Designing a minibinder against a Cytophagales 4'-phosphopantetheinyl transferase domain-containing protein

The target is a 4'-phosphopantetheinyl transferase domain-containing protein from Cytophagales.

Target sequence: MVPGIDLVDLNDPLLKKREKNALRLITNPDDEFVDHSDFWYLWTAKEAVFKYHRELTNFTPKEIPIKLQRINNQVLFASKQIEGYFKVTNDVIVAICHGESEDTDFQLITCEDKHQSEKIRRKLEEYLIETYELDCKIISDGDGLPILSSTGQSVSFTHHFHHMAFAFDKKELIKSLPH

Starting binder: HRRRRLRYLIRRLRALILGMPPRVRQVFLSMLDQIESDMDDGDDDDDAEDNLDFLRIMIKKAEDADSFV

Backbone model:
């Protein structure tokens, strides 16, 4: 199962002071959150869940319920039986969700705000060689979704402003390695 | 007049959204339809403009292939 991942870089000046009224554009009646300051947490969680559900054809945030929960200085989220968490650093919010696998390999990378889609693919290719001794390329499947050329394993990407990230199921990758 | 300018912006955004990939088209159409419906129901023009600006930014963010894959 591929992890769902989405990020927002709150340092993007285009985002400032705009989420106040947008909450009702995305909320589901079953959403649980505190107030409009949770907008980007809700958005990134809903996108992460959508990416996790590869069978969904249209992103419809009003149909994806998110329950936010704050425990021990960590923010968690749930969507029905799907669980996820956030990584927050330097005003960058990353939502990560996974189904039955707890072994998500995830890297957040600082970058210039250009060519990020190509750059993150090259970074993942380098990471796979360095960490797993796997020499493969990131290609598209028949639906245009990113997969590893050598194994067909699905991977997830996200980027915004000065940040980009990848994620994949570590357990699935290790099982597919020749040794 | 401001209301007329906002409805012009809505028409331009709708045309832009209709040219987007199917996977993301419906989320932005749904948001735009709600903004227009709220204006018809008497919402403040400041709120409508803020929501249109937000939608435009989200469309810009979503133009990259990685936003929804």
């Amino acid at each position: 199962m591929v992890p769902g991942i989405d990020l927002v870089d709150l340092n993007d000046p285009l985002l400032k002071k705009r989420e106040k009224n947008a909450l009702r554009l995305i909320t589901n009646p079953d959403d649980e959150f505190v107030d409009h300051s949770d907008f980007w947490y809700l958005w990134t969680a809903k996108e992460a869940v959508f990416k996790y559900h590869r069978e969904l054809t249209n992103f419809t945030p009003k149909e994806i319920p998110i329950k936010l929960q704050r425990i021990n200085n960590q923010v968690l989220f749930a969507s029905k039986q799907i669980e996820g968490y956030f990584k927050v650093t330097n005003d960058v919010i990353v939502a990560i969700c996974h189904g039955e696998s707890e072994d998500t390999d995830f890297q957040l990378i600082t970058c210039e705000d250009k060519h990020q889609s190509e750059k993150i693919r090259r970074k993942l290719e380098e990471y796979l060689i360095e960490t797993y001794e796997l020499d493969c390329k990131i290609i598209s499947d028949g639906d245009g979704l990113p997969i590893l050329s050598s194994t067909g394993q699905s991977v997830s990407f996200t980027h915004h402003f000065h940040h980009m990230a990848f994620a994949f199921d570590k357990k699935e990758l290790i099982k597919s390695l020749p040794h | 007049h401001r209301r007329r300018r906002l409805r012009y912006l809505i028409r331009r955004l709708r045309a832009l959204i209709l040219g987007m990939p199917p996977r993301v088209r419906q989320v932005f159409l749904s948001m735009l339809d709600q903004i227009e419906s709220d204006m018809d129901d008497g919402d403040d023009d400041d709120d409508a403009e803020d929501n249109l600006d937000f939608l435009r930014i989200m469309i810009k963010k979503a133009e990259d292939a990685d936003s929804f894959v």

Every structure and binding effect here is computed, not measured.

1. For the I35→V candidate, predicted affinity holds steady. In the binder's second helix, either side chain rests against the target's L25, so this hydrophobic contact seems to tolerate one less carbon. The starting design remains the baseline.

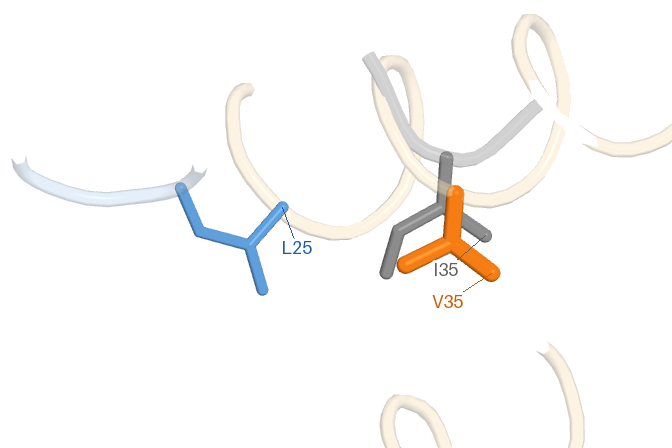
I35→V beside target L25, with the old side chain gray, the new one orange and the target blue. Only one of the repeated predictions is pictured each time, with dashes for its possible hydrogen bonds; the text counts only contacts that most of the models share.

2. Following N51→A, F54→M and S67→N, the binder is predicted to bind more strongly. In helix 3, A51 largely withdraws from target N21 and L25, while flexible M54 keeps target A22, F39 and W40 and trades L25 for R18 and E19. In the tail, N67 swaps a backbone hydrogen bond to target K51 for bonds to T158 and H159. No single substitution can take the credit, and all three enter the baseline.

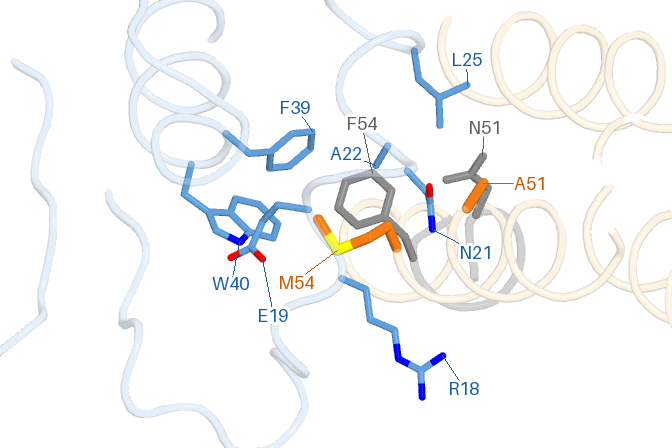
F54→M and N51→A with target R18, E19, N21, A22, L25, F39 and W40.

3. Set against the baseline, M58→I is indistinguishable in modelled binding. Both residues sit against target F39, W40 and W43, suggesting that this aromatic patch accepts more than one hydrophobic shape from helix 3. M58 stays.

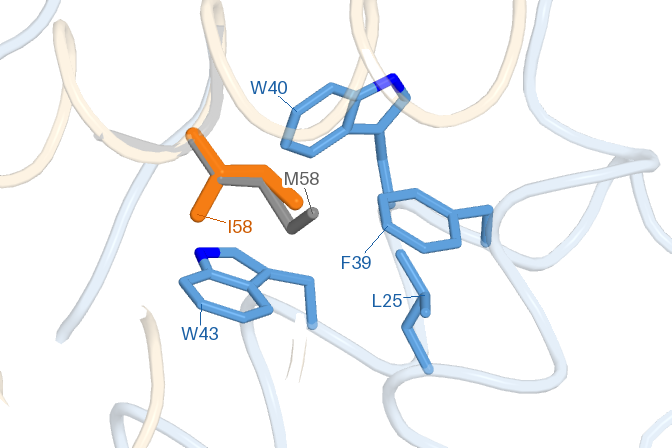
M58→I with target L25, F39, W40 and W43.

4. N67→R is predicted to be unfavorable for binding. The tail gives up hydrogen bonds to target T158 and H159 for salt bridges to D6 and E47, but brings a positive charge close to target K51, which loses its bond to the binder's D66 backbone. Repulsion and lost bonds may outweigh the new pairings, and N67 stays.

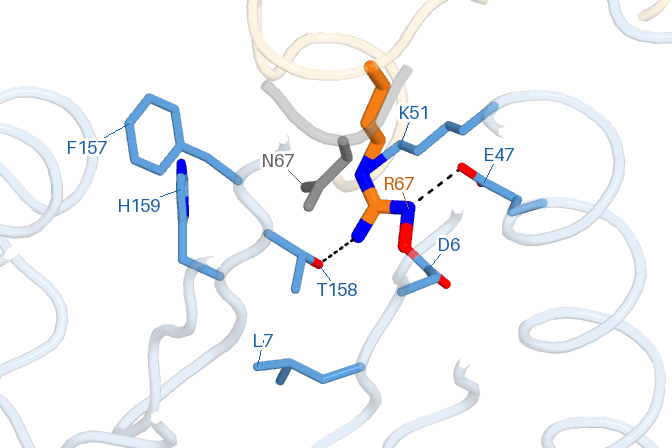
N67→R among target D6, E47, K51, T158 and H159.

5. With D50→G, computed binding goes up. This helix 3 position loses its salt bridge to target R18 and hydrogen bond to N21, but the binder's D46 now engages R18, and its A51 settles against N21. Removing the side chain may let a better-placed acid take over. G50 joins the baseline.

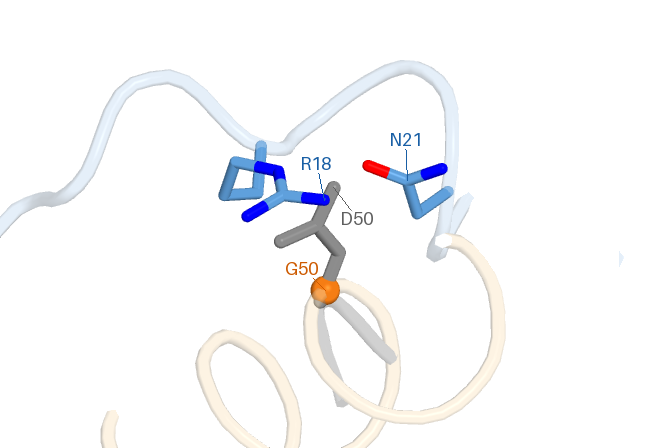
D50→G near target R18 and N21.

6. I35→W makes the binder bind far worse in the prediction. Tryptophan leaves target L25 for W43, and the binder's neighboring Q34 loses its hold on target L25 and K62. Since valine is tolerated here, the large ring is probably too bulky. I35 stays.

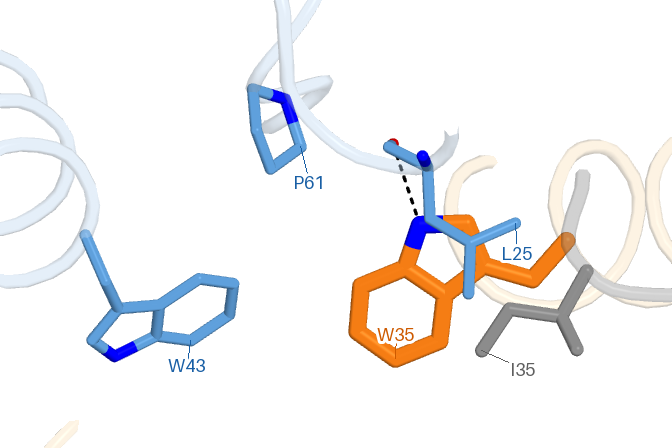
I35→W with target L25, W43 and P61, the old binder overlaid on the new pose.

7. For the A65→D candidate, predicted affinity improves. Neither residue makes a lasting contact with the target from this tail position, so the contacts do not explain the gain. D65 is carried forward.

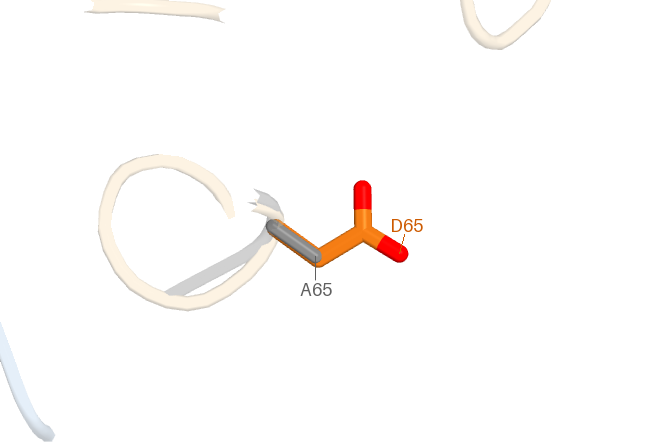
A65→D, with no target residue close enough to draw.

8. Following G50→R, A51→G and M54→F, binding is predicted to be far weaker. R50 only grazes the target, G51 loses target N21, and F54 exchanges target R18 and E19 for L25. The binder's D46 also lets go of R18. That loss, or a new glycine loosening helix 3, could be responsible, but the effects cannot be separated. None is kept.

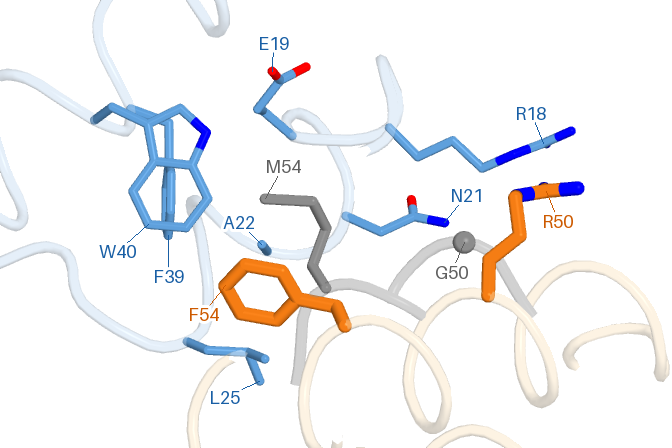
M54→F and G50→R with target R18, E19, N21, A22, L25, F39 and W40.

9. The candidate with D41→A, M58→L and D64→G is superior to the baseline in modelled binding. Position 41 in helix 2 has no stable target contact either way, and L58 retains target F39, W40 and W43. At the end of helix 3, G64 hydrogen bonds to target H159 through its backbone, replacing the aspartate's contacts. Leucine may fit better, or glycine may ease the turn into the tail, but neither is tested alone. All three are adopted.

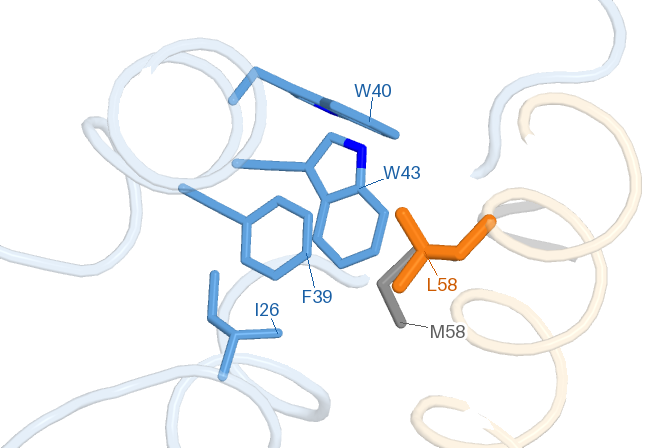
M58→L with target I26, F39, W40 and W43.

10. Together, R23→P, D65→A and N67→Q are unfavorable for predicted binding. In the loop before helix 2, proline keeps the backbone bond to target F59 but loses arginine's bond to L56. In the current baseline, binder D65 forms a salt bridge with target K51, despite the target's nearby acids D6 and E47, and binder N67 leans on the same lysine. Their replacements only brush the target. Any of these losses could matter, and the baseline stands.

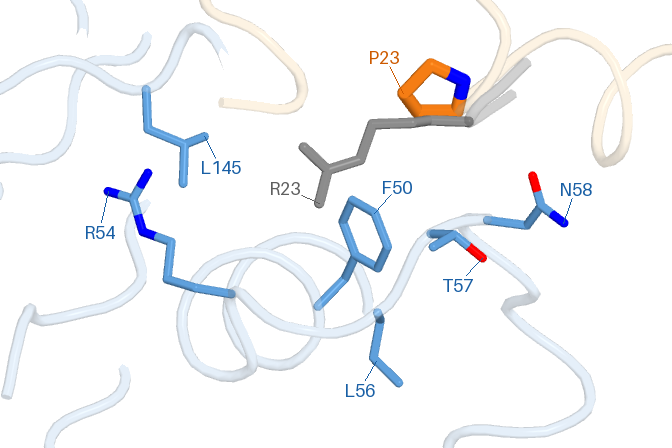
R23→P near target F50, L56, T57 and N58.

11. With R23→W, I57→V and V69→S, computed binding stays put. W23 loses the bond to target L56 but lies against F50 and F59, and V57 in helix 3 keeps isoleucine's partners. Terminal S69 releases target G144, while binder F68 shifts from target E47 and F59 to L145. Gains and losses may cancel, and none of the substitutions is kept.

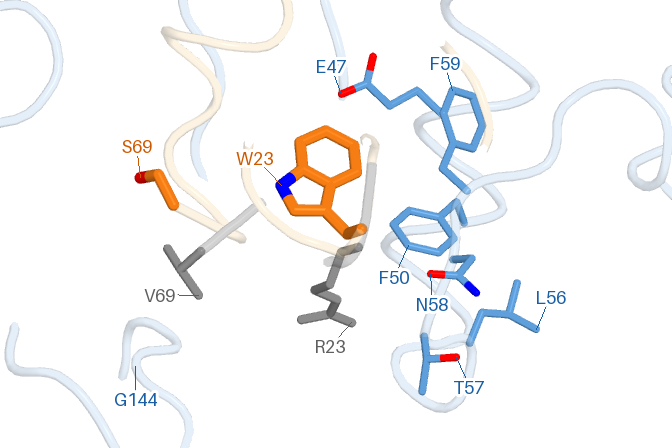
R23→W and V69→S with target E47, F50, L56, F59 and G144.

12. D66→P makes the binder bind worse in the model. Proline still touches target F157, but cannot reproduce aspartate's hydrogen bond to S117 or salt bridge to R121. The carboxylate appears to anchor the tail, and D66 stays.

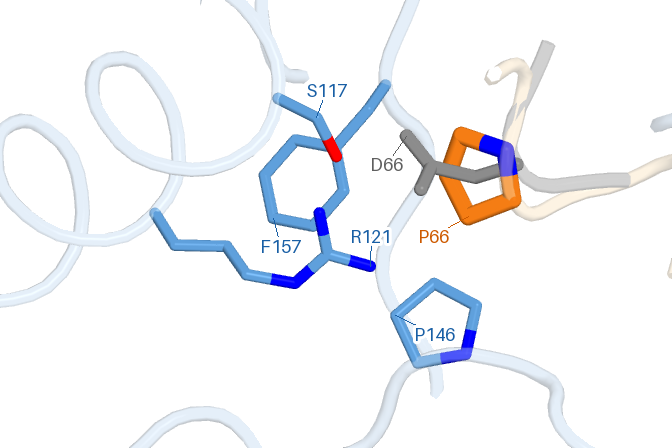
D66→P with target S117, R121, P146 and F157.

13. For the D47→E candidate, predicted affinity is essentially unchanged. The longer acid in helix 3 keeps the hydrogen bond to target N21 and adds a salt bridge to R24. That arginine already pairs with binder D38 and D43, so another partner may add little. D47 stays.

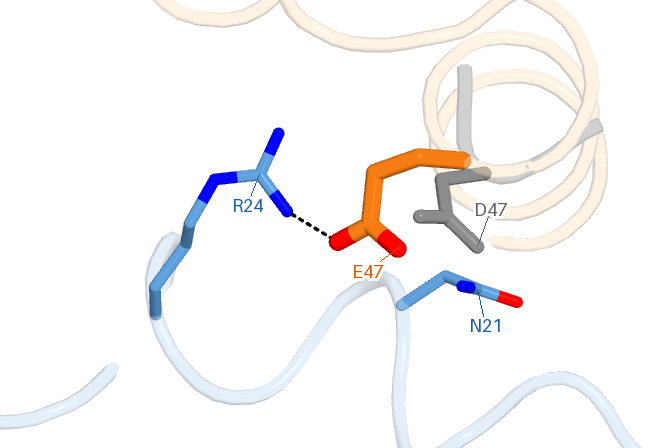
Binder D47→E beside target N21 and R24.

14. Following Q34→M, A51→G and K61→G, the binder is expected to bind far more weakly. M34 touches target K62 without glutamine's hydrogen bond, and G51 scarcely reaches target N21. In helix 3, G61 loses everything lysine provides: salt bridges to target D6 and E47, a bond to the L7 backbone, and contact with V8 and H160. That is a plausible main cause, though not an isolated one. The candidate is dropped.

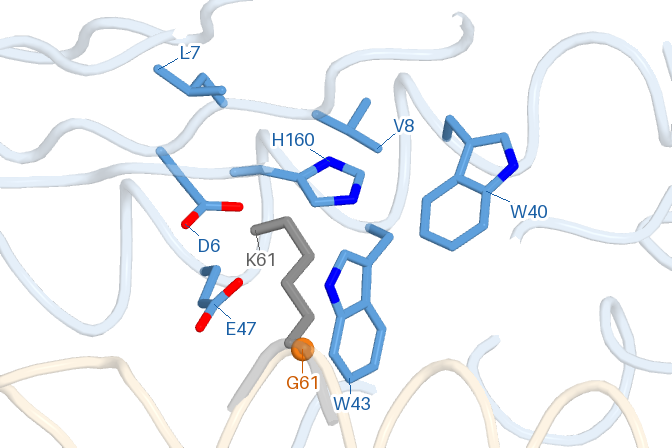
K61→G with target D6, L7, V8, E47 and H160.

15. Compared with the baseline, I57→V alone is indistinguishable in predicted binding. Both branched side chains meet target L15, K16 and W40, so isoleucine's extra carbon seems dispensable. I57 stays.

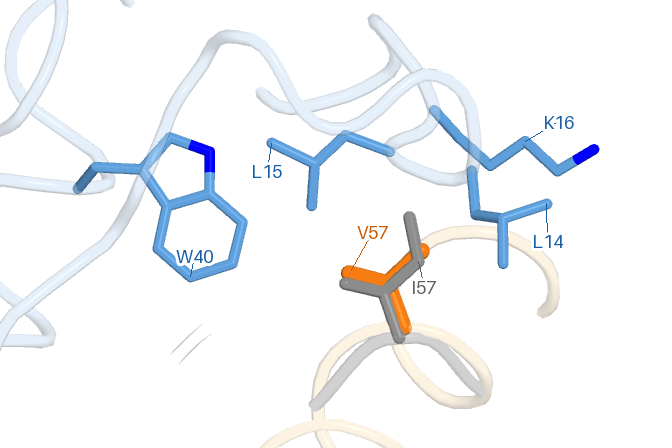
I57→V with target L14, L15, K16 and W40.

16. The combination F28→Y, L58→E and G64→N is strongly unfavorable for modelled binding, and the binder shifts on the target. Position 28 in helix 2 remains marginal, and N64 loses the backbone bond to target H159. E58 hydrogen bonds to target W43 but loses F39 and W40 and approaches the acidic D6 and E47. A charge at this hydrophobic site is a likely culprit, although the other substitutions may contribute. None is kept.

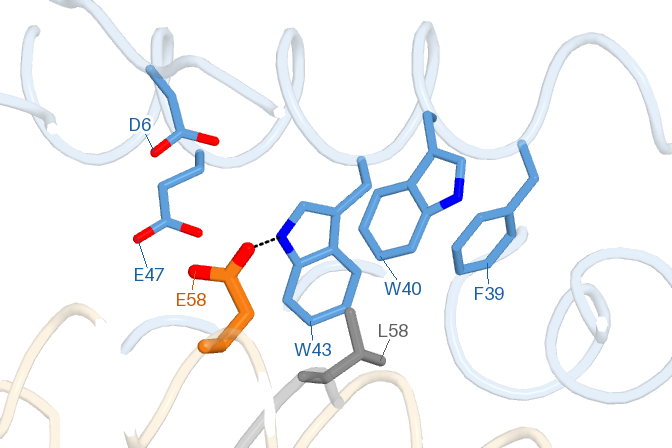
L58→E with target D6, F39, W40, W43 and E47.

17. With Q34→K, predicted binding stays level. Lysine keeps the contact with target L25 and loses the hydrogen bond to K62, suggesting that this bond from helix 2 contributes little. Q34 stays.

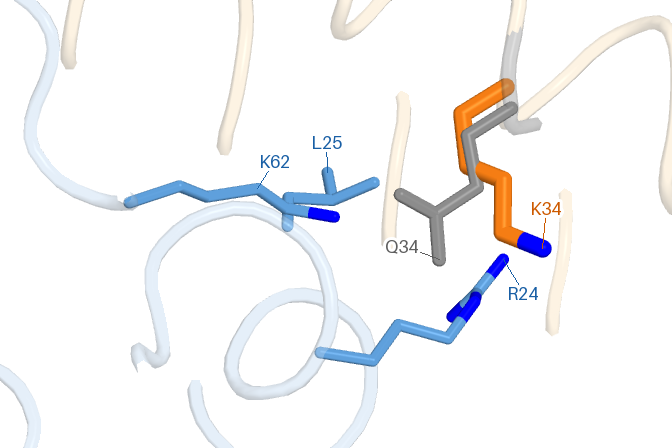
Q34→K with target R24, L25 and K62.

The best design is candidate 9, predicted to bind far better than the start, with a confidently modelled interface. It carries D41→A, D50→G, N51→A, F54→M, M58→L, D64→G, A65→D and S67→N.

Final binder: HRRRRLRYLIRRLRALILGMPPRVRQVFLSMLDQIESDMDAGDDDDDAEGALDMLRILIKKAEGDDNFV

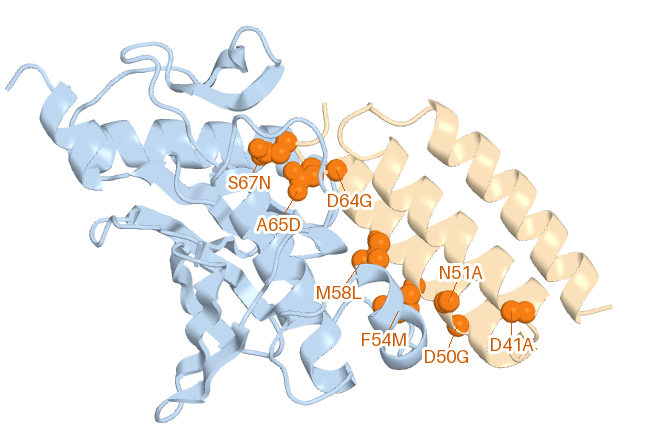
The final complex, with the target pale blue, the binder pale orange and side chains that differ from the start as orange spheres.

So what does this target want? The predictions favor medium-sized hydrophobic side chains at the center: binder M54, I57 and L58 across the target's F39, W40 and W43 patch, and binder M31 and I35 against target L25. Valine serves about as well at 35 and 57.

Around that center, they favor well-placed charges: binder D46 with target R18, D38 and D43 with target R24, K61 with target D6 and E47, and D66 with target R121 and S117. Glycine at binder position 50 and aspartate at 65 each help on their own, whereas A51, M54, L58, G64 and N67 bring gains only as tested in groups.

The predictions disfavor tryptophan at binder position 35, proline at 66 and arginine at 67. Combinations that put an acid at 58 or glycine at 51 or 61 also fare badly. An added salt bridge does not reliably improve predicted binding, so weigh it against the contacts it displaces and the charges around it.